Student: The target is a peptidase A2 domain-containing protein from a Dehalococcoidia bacterium, and its site consists of strands and neighbouring loops.

Target sequence: MGTLTEVIGVVSSDRQRFEPVEALVDTGATYTMLPSSLLRDLGITPIETRTFILADGQSIQRDIGEAVVQIGDRALTTLVVFADDEAMPLLGAFTLEGFSLAPDPVRQQLVSVTALAVGILEVNQDGEVTQSLVDPHQKQSSARRA

Starting minibinder, 83 residues: SIELPTPEEEERFIKLVFKKIIRFLENNGFKFKTSEKEALKIFLEFVKEYDLAKELILKYVTKTDEFAKLFVKFYKKYLKENQ

This is the structural model for those sequences.
């Protein structure tokens, strides 16, 4: 079965702990979803409750919090849903977009979309995307160091 | 840059990466000649031998295929030398 998972780090609220977690990459999920017991053990507390519509049309309510999540060489704050403790952790679209990552179904791994010049983009060169800071060949070399 | 805070957290991360690497290799047709438990022992030696713990944490996300290829080379060499 060709599912894609990713190993991420979840950082405790006091930044003293780093918990590795394997999550299913699921771009059909808006938010990253993590077991409630994991989040609470890391000191992450709910900031609000939201209603979610399931695929069968039923609605559920789940708490949402903020967590620092590490993927690769970056750690960023993202919204996380407090899921049932038995649920598979999910890495959702909101988090992936924040990290400028996308799944590559051919290579069965995540890829950076920074070559698409997210941020300071110059556009009018016949559809060719250029980043004002680095070219793709130099970025490739620099990425090994990051 | 990001570092693991404790050796125990580092080890848990490495074991999860092992599971992903094994799944990646099997999905690409690789056939292990050992149990998964023995393959884990070899993977831990691979990580230790090349001091890869930090590099795996920082880089494997977009370089899974490169790490998988390196591990396969180490795995085959290990079996040849230890059988």
């Amino acid at each position: 079965m060709g599912t894609l998972t990713e190993v991420i780090g979840v950082v405790s609220s006091d930044r003293q702990r780093f918990e590795p977690v394997e999550a299913l990459v699921d771009t059909g999920a808006t938010y990253t979803m993590l077991p409630s017991s994991l989040l609470r053990d890391l000191g992450i507390t709910p900031i609000e409750t939201r209603t979610f519509i399931l695929a069968d049309g039923q609605s559920i309510q789940r708490d949402i919090g903020e967590a620092v999540v590490q993927i690769g060489d970056r750690a960023l704050t993202t919204l996380v849903v407090f899921a049932d403790d038995e649920a598979m952790p999910l890495l959702g679209a909101f988090t992936l977009e924040g990290f400028s990552l996308a799944p590559d179904p051919v290579r069965q791994q995540l890829v950076s979309v920074t070559a698409l010049a997210v941020g300071i983009l110059e556009v009018n060169q016949d559809g060719e995307v250029t980043q004002s800071l680095v070219d793709p060949h130099q970025k490739q070399s620099s990425a090994r160091r990051a | 840059s990001i570092e693991l805070p404790t050796p125990e957290e580092e080890e848990r991360f490495i074991k999860l990466v092992f599971k992903k690497i094994i799944r990646f290799l099997e999905n690409n047709g690789f056939k292990f000649k050992t149990s998964e438990k023995e393959a884990l022992k070899i993977f831990l030696e691979f990580v230790k031998e090349y001091d890869l713990a930090k590099e795996l944490i920082l880089k494997y996300v977009t370089k899974t295929d490169e790490f998988a290829k390196l591990f396969v080379k180490f795995y085959k060499k290990y079996l040849k030398e230890n059988q």

How should I read the comparisons?

Tutor: All structures and binding effects here are computed predictions, not experimental findings. Each design changes the parent sequence, meaning the best binder so far, and is compared with it.

Student: The first design is Arg12Glu + Leu16Ile + Lys63Pro. In helix 1, Arg12 forms a salt bridge with target Glu19, and Leu16 rests on target Val7, Pro20 and Val21; loop residue Lys63 grazes target Gln109. Is it worse at binding than the parent sequence?

Tutor: Yes, it is predicted to be far worse, with no reliable placement on the target. Glu12 might repel target Glu19, though the other changes could contribute.

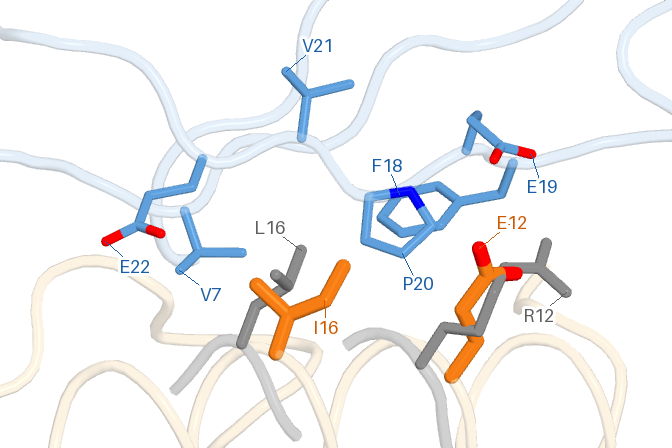
Leu16Ile and Arg12Glu near target Val7, Glu19 and Pro20, with old side chains gray, new ones orange and target residues blue. Throughout, dashed lines are the polar contacts of just the one model drawn; a bond that most other predictions lack is treated as absent in the text.

Student: Take Leu16Asn + Lys20Pro + Tyr60Asp. Along helix 1 from Leu16, Lys20 pairs with target Glu6, while loop residue Tyr60 hydrogen-bonds to target Glu6 and Val7. Would this bind more weakly or more strongly?

Tutor: Far more weakly, the prediction says, and its position is uncertain. Proline probably disrupts the helix, and asparagine may suit the nonpolar patch poorly.

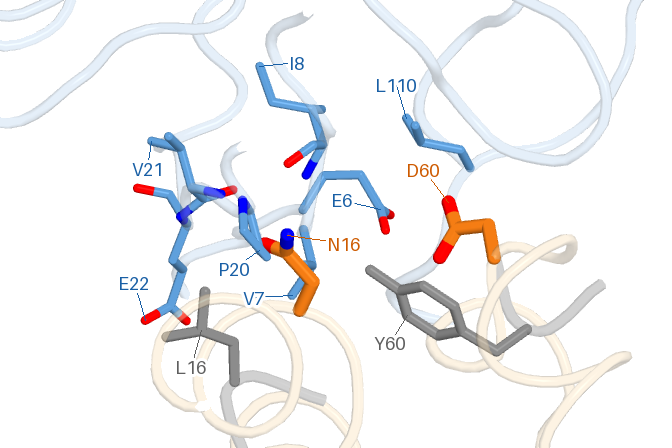
Tyr60Asp and Leu16Asn, overlaid on the parent's pose, near target Glu6, Val7 and Pro20.

Student: Phe13, in helix 1, lies against target Val7, Phe18 and Pro20. What does Phe13Tyr do to the strength of the complex?

Tutor: It is predicted to weaken it. No dependable arrangement emerges, but the added hydroxyl may be hard to accommodate among nonpolar groups.

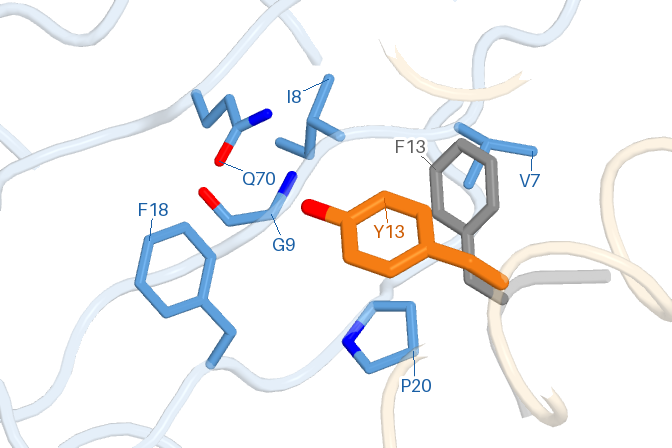
Phe13Tyr beside target Val7, Phe18 and Pro20.

Student: Phe13Tyr + Phe24Tyr + Val61Pro also alters helix 1's contact with target Gln108 and a loop contact with target Glu6, Ile71, Gly72 and Leu110. Is it worse at binding?

Tutor: Yes, it is modelled as worse, again without a trustworthy fit. Phe13Tyr alone is unfavorable, so this says little about its companions.

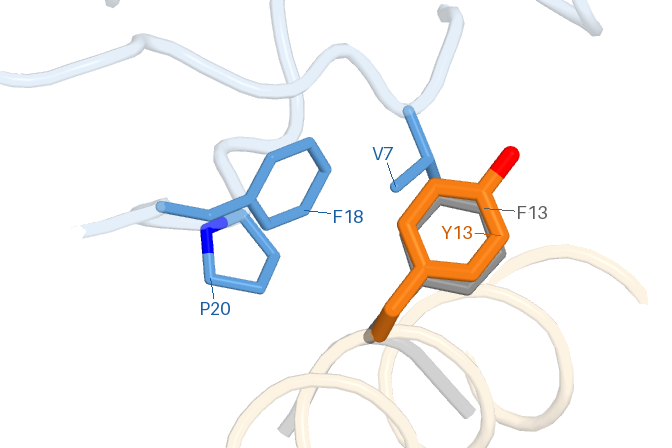
Phe13Tyr with target Val7, Phe18 and Pro20.

Student: Phe13Pro + Leu16Lys + Asp65Gln replaces two residues covering target Val7 and Pro20, plus helix 4's salt bridge to target Arg107. Weaker or stronger?

Tutor: Much weaker, by prediction, with no clear docking. Plausibly, proline distorts helix 1 while lysine brings charge onto a greasy surface.

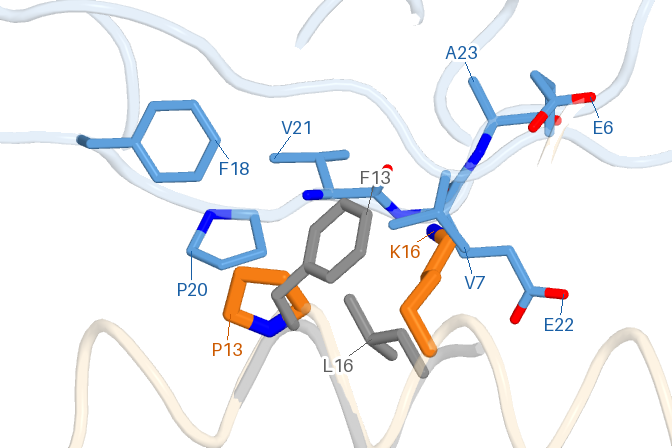
Leu16Lys and Phe13Pro, overlaid on the parent's pose, near target Val7, Phe18 and Pro20.

Student: Tyr60 both leans on and hydrogen-bonds to target Glu6 and Val7. What does Tyr60Asn do to the complex?

Tutor: It strengthens it in the model, and this becomes the parent sequence. Asn60 only brushes target Glu6, and binder Ile2 leaves target Gln70, so the contacts do not explain the gain.

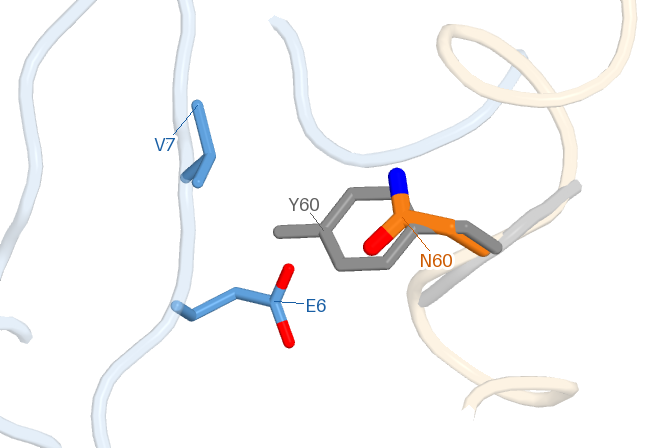
Tyr60Asn beside target Glu6 and Val7.

Student: Consider Pro5Glu + Lys20Pro + Ile57Ala. Loop residue Pro5 touches target Phe18, Lys20 pairs with target Glu6, and Ile57 in helix 3 skims target Gln70 and Gly72. Is binding worse?

Tutor: Yes, predicted binding is far worse, with no settled placement. Like the earlier design containing Lys20Pro, it fares badly, consistent with a broken helix, though neither isolates that change.

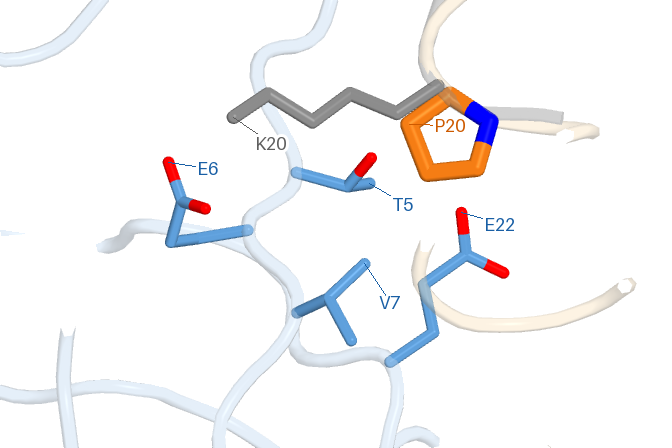
Lys20Pro, overlaid on the parent's pose, near target Thr5, Glu6 and Val7.

Student: Glu3Phe + Glu26Lys + Lys80Glu alters the opening loop, helix 1 and helix 4, at positions with no steady target contact. Would it bind more weakly or more strongly?

Tutor: Much more strongly, the model suggests, and all three changes carry forward. Phe3 nestles against target Val11, Arg15 and Ala75, and its backbone hydrogen-bonds to target Gln70. Binder Ile2 regains target Gln70, and binder Lys19 pairs with target Glu22. Since Lys26 and Glu80 make no lasting contact, the ring's added packing is a plausible cause, but it is not tested alone.

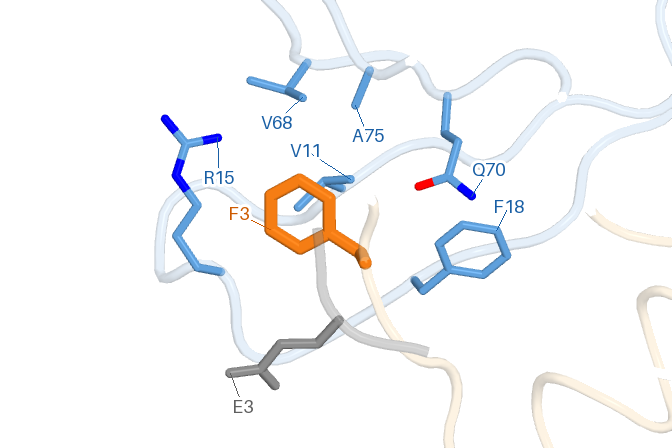
Glu3Phe among target Val11, Arg15, Gln70 and Ala75.

Student: In Ile22Val + Ser35Asp + Leu58Phe, only Leu58, in helix 3, starts in contact, touching target Asp73 and sharing a backbone hydrogen bond with it. What happens to the complex's strength?

Tutor: It is predicted to fall. Phe58 keeps those contacts and adds target Gly72, but binder Lys19 loses its salt bridge. The cause could equally lie with the changes outside the interface.

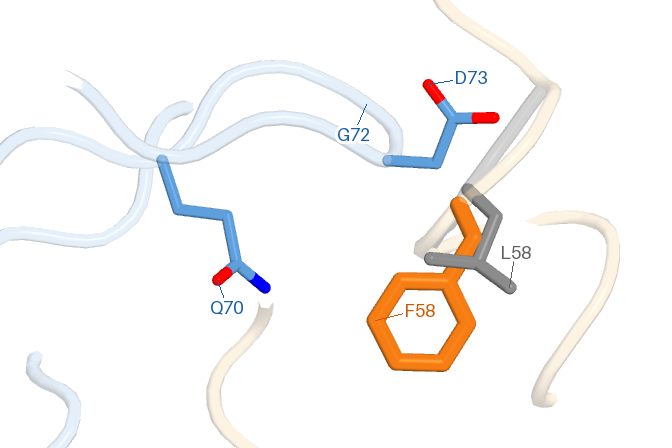
Leu58Phe beside target Gln70, Gly72 and Asp73.

Student: Phe13Val + Lys20Glu + Ile57Leu changes the ring on target Val7, Phe18 and Pro20, the partner of target Glu6, and a light contact with target Gln70 and Gly72. Is it worse at binding than the parent sequence?

Tutor: Yes, it is computed to be far worse, and the model cannot place it reliably. Valine may be too small to cover the nonpolar patch, while Glu20 would bring a negative charge toward target Glu6. Either could account for the loss.

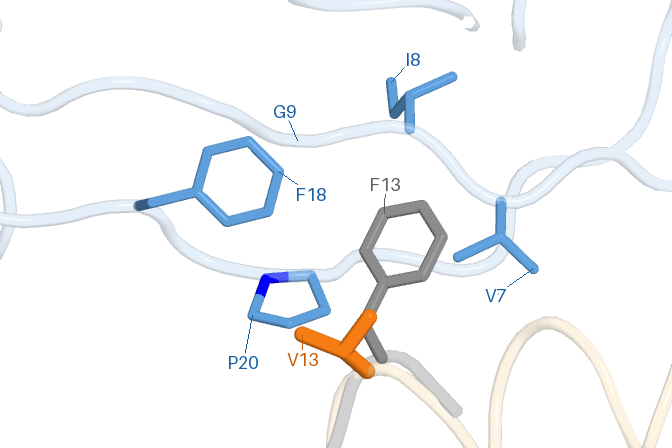
Phe13Val, overlaid on the parent's pose, near target Val7, Phe18 and Pro20.

Student: Arg12Asn + Phe24Trp + Leu58Ala replaces the partners of target Glu19, Gln108 and Asp73, respectively. Would binding be weaker or stronger?

Tutor: Weaker, according to the prediction. Trp24 adds a hydrogen bond to the backbone of target Arg107, and Ala58 still holds target Asp73. However, Asn12 gives up the salt bridge and binder Pro5 leaves target Phe18, which may outweigh that addition.

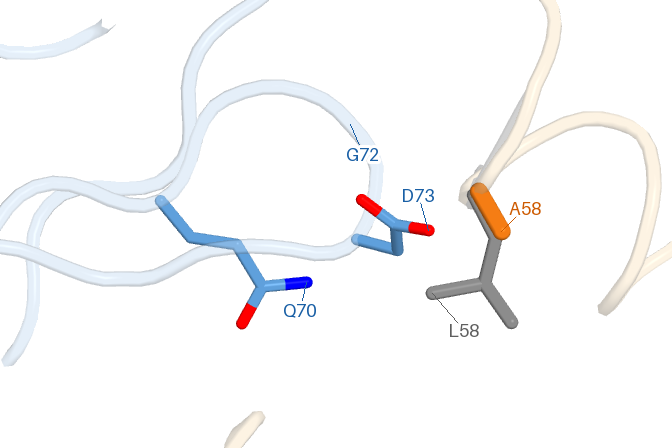
Leu58Ala beside target Gln70, Gly72 and Asp73.

Student: Binder Pro5 and helix 1's Glu9 both lie against target Phe18, and Glu9 hydrogen-bonds to its backbone. Binder Asp65 pairs with target Arg107 and hydrogen-bonds to target Gln109. What does Pro5Lys + Glu9Asp + Asp65Gly do to the complex?

Tutor: It weakens it greatly in the model. Lys5, Asp9 and Gly65 make only glancing contacts, with target Arg15, Phe18 and Gln109, respectively. Aspartate may be too short to reach the backbone that glutamate holds, and glycine cannot form a salt bridge, so two separate parts of the interface probably suffer together.

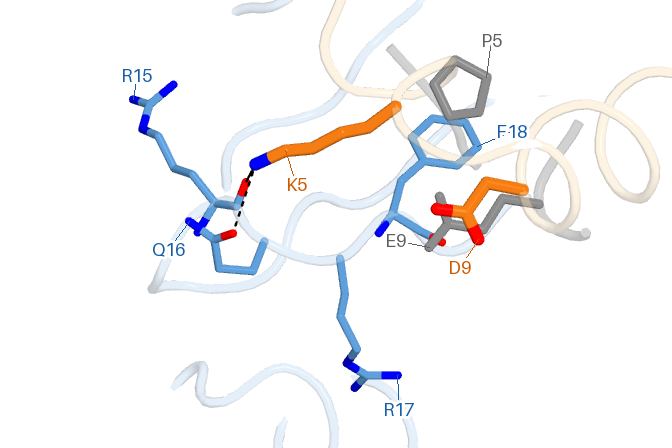
Glu9Asp and Pro5Lys near target Arg15, Arg17 and Phe18.

Student: Thr6Asn + Leu58Phe + Phe67Leu revisits the leucine beside target Asp73, along with positions in the opening loop and helix 4 that lack lasting contacts. Is it worse at binding?

Tutor: No, it is predicted to be better, and it becomes the parent sequence. Phe58 only skims target Gly72 and Asp73, while binder Lys59 takes over the backbone hydrogen bond. Binder Thr62 replaces Val61 against target Leu110 but loses its bond to target Gln109. Leu58Phe also appears in a design that fares worse, so the accompanying changes probably matter, perhaps by adjusting how this stretch sits.

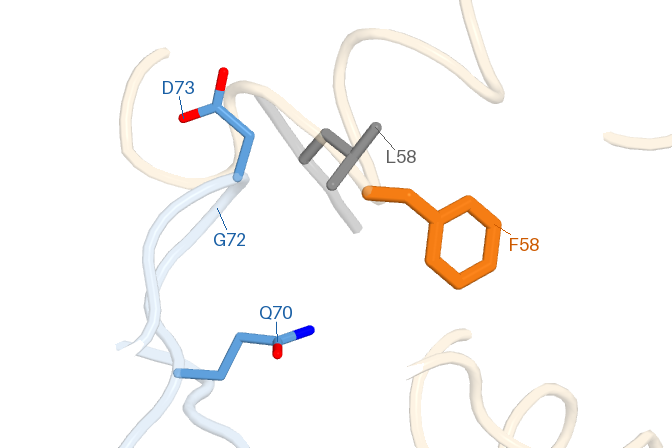
Leu58Phe near target Gln70, Gly72 and Asp73.

Student: In Ile2Leu + Leu16Glu + Lys63Ile, loop residue Ile2 starts against target Gln70 and Asp73, Leu16 covers target Val7, Pro20 and Val21, and Lys63 grazes target Gln109. Weaker or stronger?

Tutor: Far weaker, the model says. Leu2 keeps the same partners, and Ile63 has no regular contact. Glu16 still touches target Val7 and Pro20 but sits close to target Glu22. A charge on a nonpolar patch, next to a like charge, is the likeliest problem.

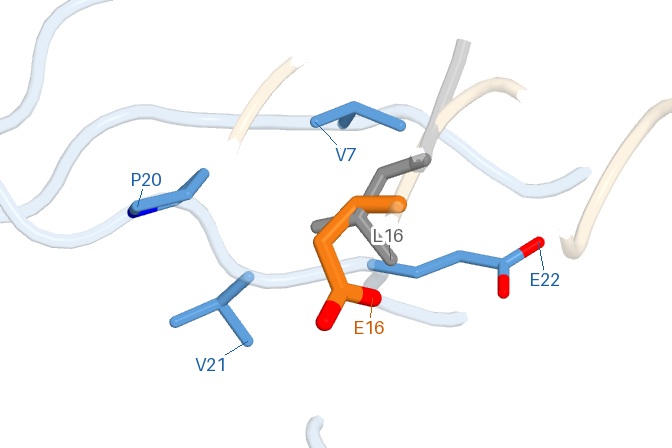
Leu16Glu among target Val7, Pro20, Val21 and Glu22.

Student: Val17, in helix 1, rests on target Val7. What does Val17Ala do to the strength of the complex?

Tutor: It is expected to weaken it. Ala17 hardly reaches target Val7. Binder Val61 and Thr62 gain contacts elsewhere, but these apparently do not make up for the smaller side chain.

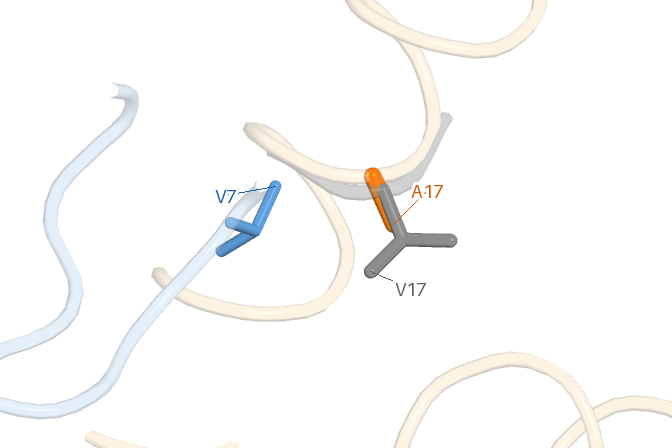
Val17Ala beside target Val7.

Student: Glu9Gln + Lys20Arg + Ala39Leu changes the partners of target Phe18 and Glu6, plus a helix 2 residue with no regular contact. Is it worse than the parent sequence?

Tutor: Yes, predicted binding is far worse. Gln9 keeps its hydrogen bond, and Arg20 keeps the salt bridge while adding a bond to the backbone of target Thr5. Binder Asp65 loses a hydrogen bond to target Gln109, but the contacts do not explain so large a drop. The bulkier Leu39 might disturb the binder's own fold.

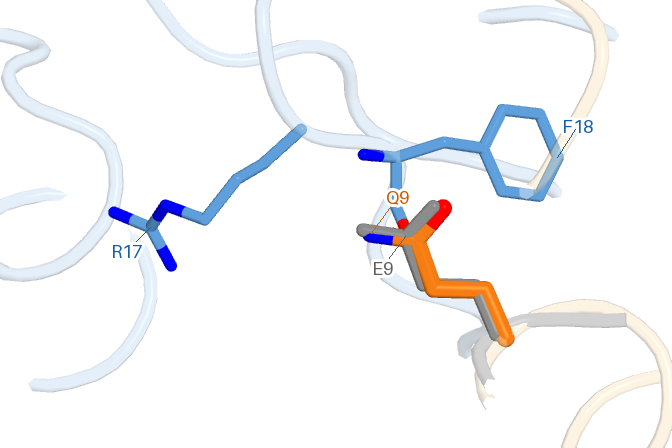
Glu9Gln beside target Arg17 and Phe18.

Student: Leu16Ile now comes alone, at the position covering target Val7, Pro20 and Val21. Would it bind more weakly or more strongly?

Tutor: More weakly, by prediction. Ile16 keeps target Val7 and Pro20 but trades Val21 for Glu22, and binder Phe3 leaves target Ala75. Isoleucine branches closer to the backbone than leucine, so shape seems to matter here as well as nonpolar character.

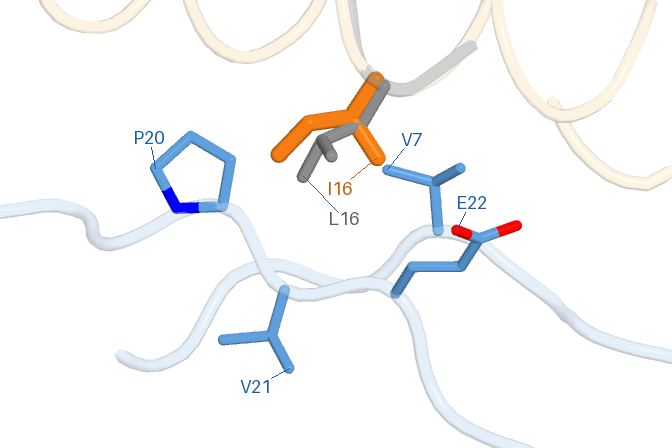
Leu16Ile among target Val7, Pro20, Val21 and Glu22.

Student: Which design is best overall?

Tutor: The one carrying Glu3Phe + Thr6Asn + Glu26Lys + Leu58Phe + Tyr60Asn + Phe67Leu + Lys80Glu. It is predicted to bind far better than the start, with a confidently modelled interface.

Final sequence: SIFLPNPEEEERFIKLVFKKIIRFLKNNGFKFKTSEKEALKIFLEFVKEYDLAKELIFKNVTKTDELAKLFVKFYKKYLEENQ

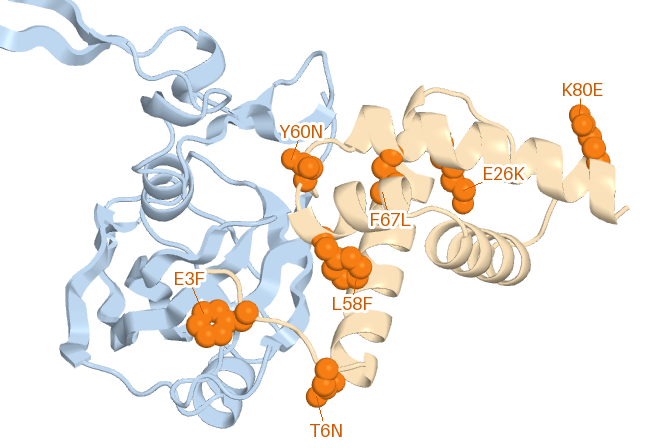
The whole final complex, with the target pale blue, the binder pale orange and side chains that differ from the start as orange spheres.

Student: What does this target want from a binder?

Tutor: The predictions favor a nonpolar face on helix 1, with Phe13, Leu16 and Val17 covering target Val7, Phe18, Pro20 and Val21. Around it, binder Arg12, Lys20 and Arg23 offer positive charges to target Glu19, Glu6 and Glu22, while binder Glu9 reaches the backbone of target Phe18. Binder Asp65 supplies a negative charge for target Arg107 and hydrogen bonds for target Gln109. The predictions also favor asparagine over tyrosine at binder position 60, and probably an aromatic ring at position 3.

They argue against adding a hydroxyl at binder position 13, shifting the branch at 16 or shrinking 17, each unfavorable alone. Less certainly, since these come in combinations, they discourage proline in helix 1, charge at 16, acidic residues at 12 or 20, and removing the acid at 65.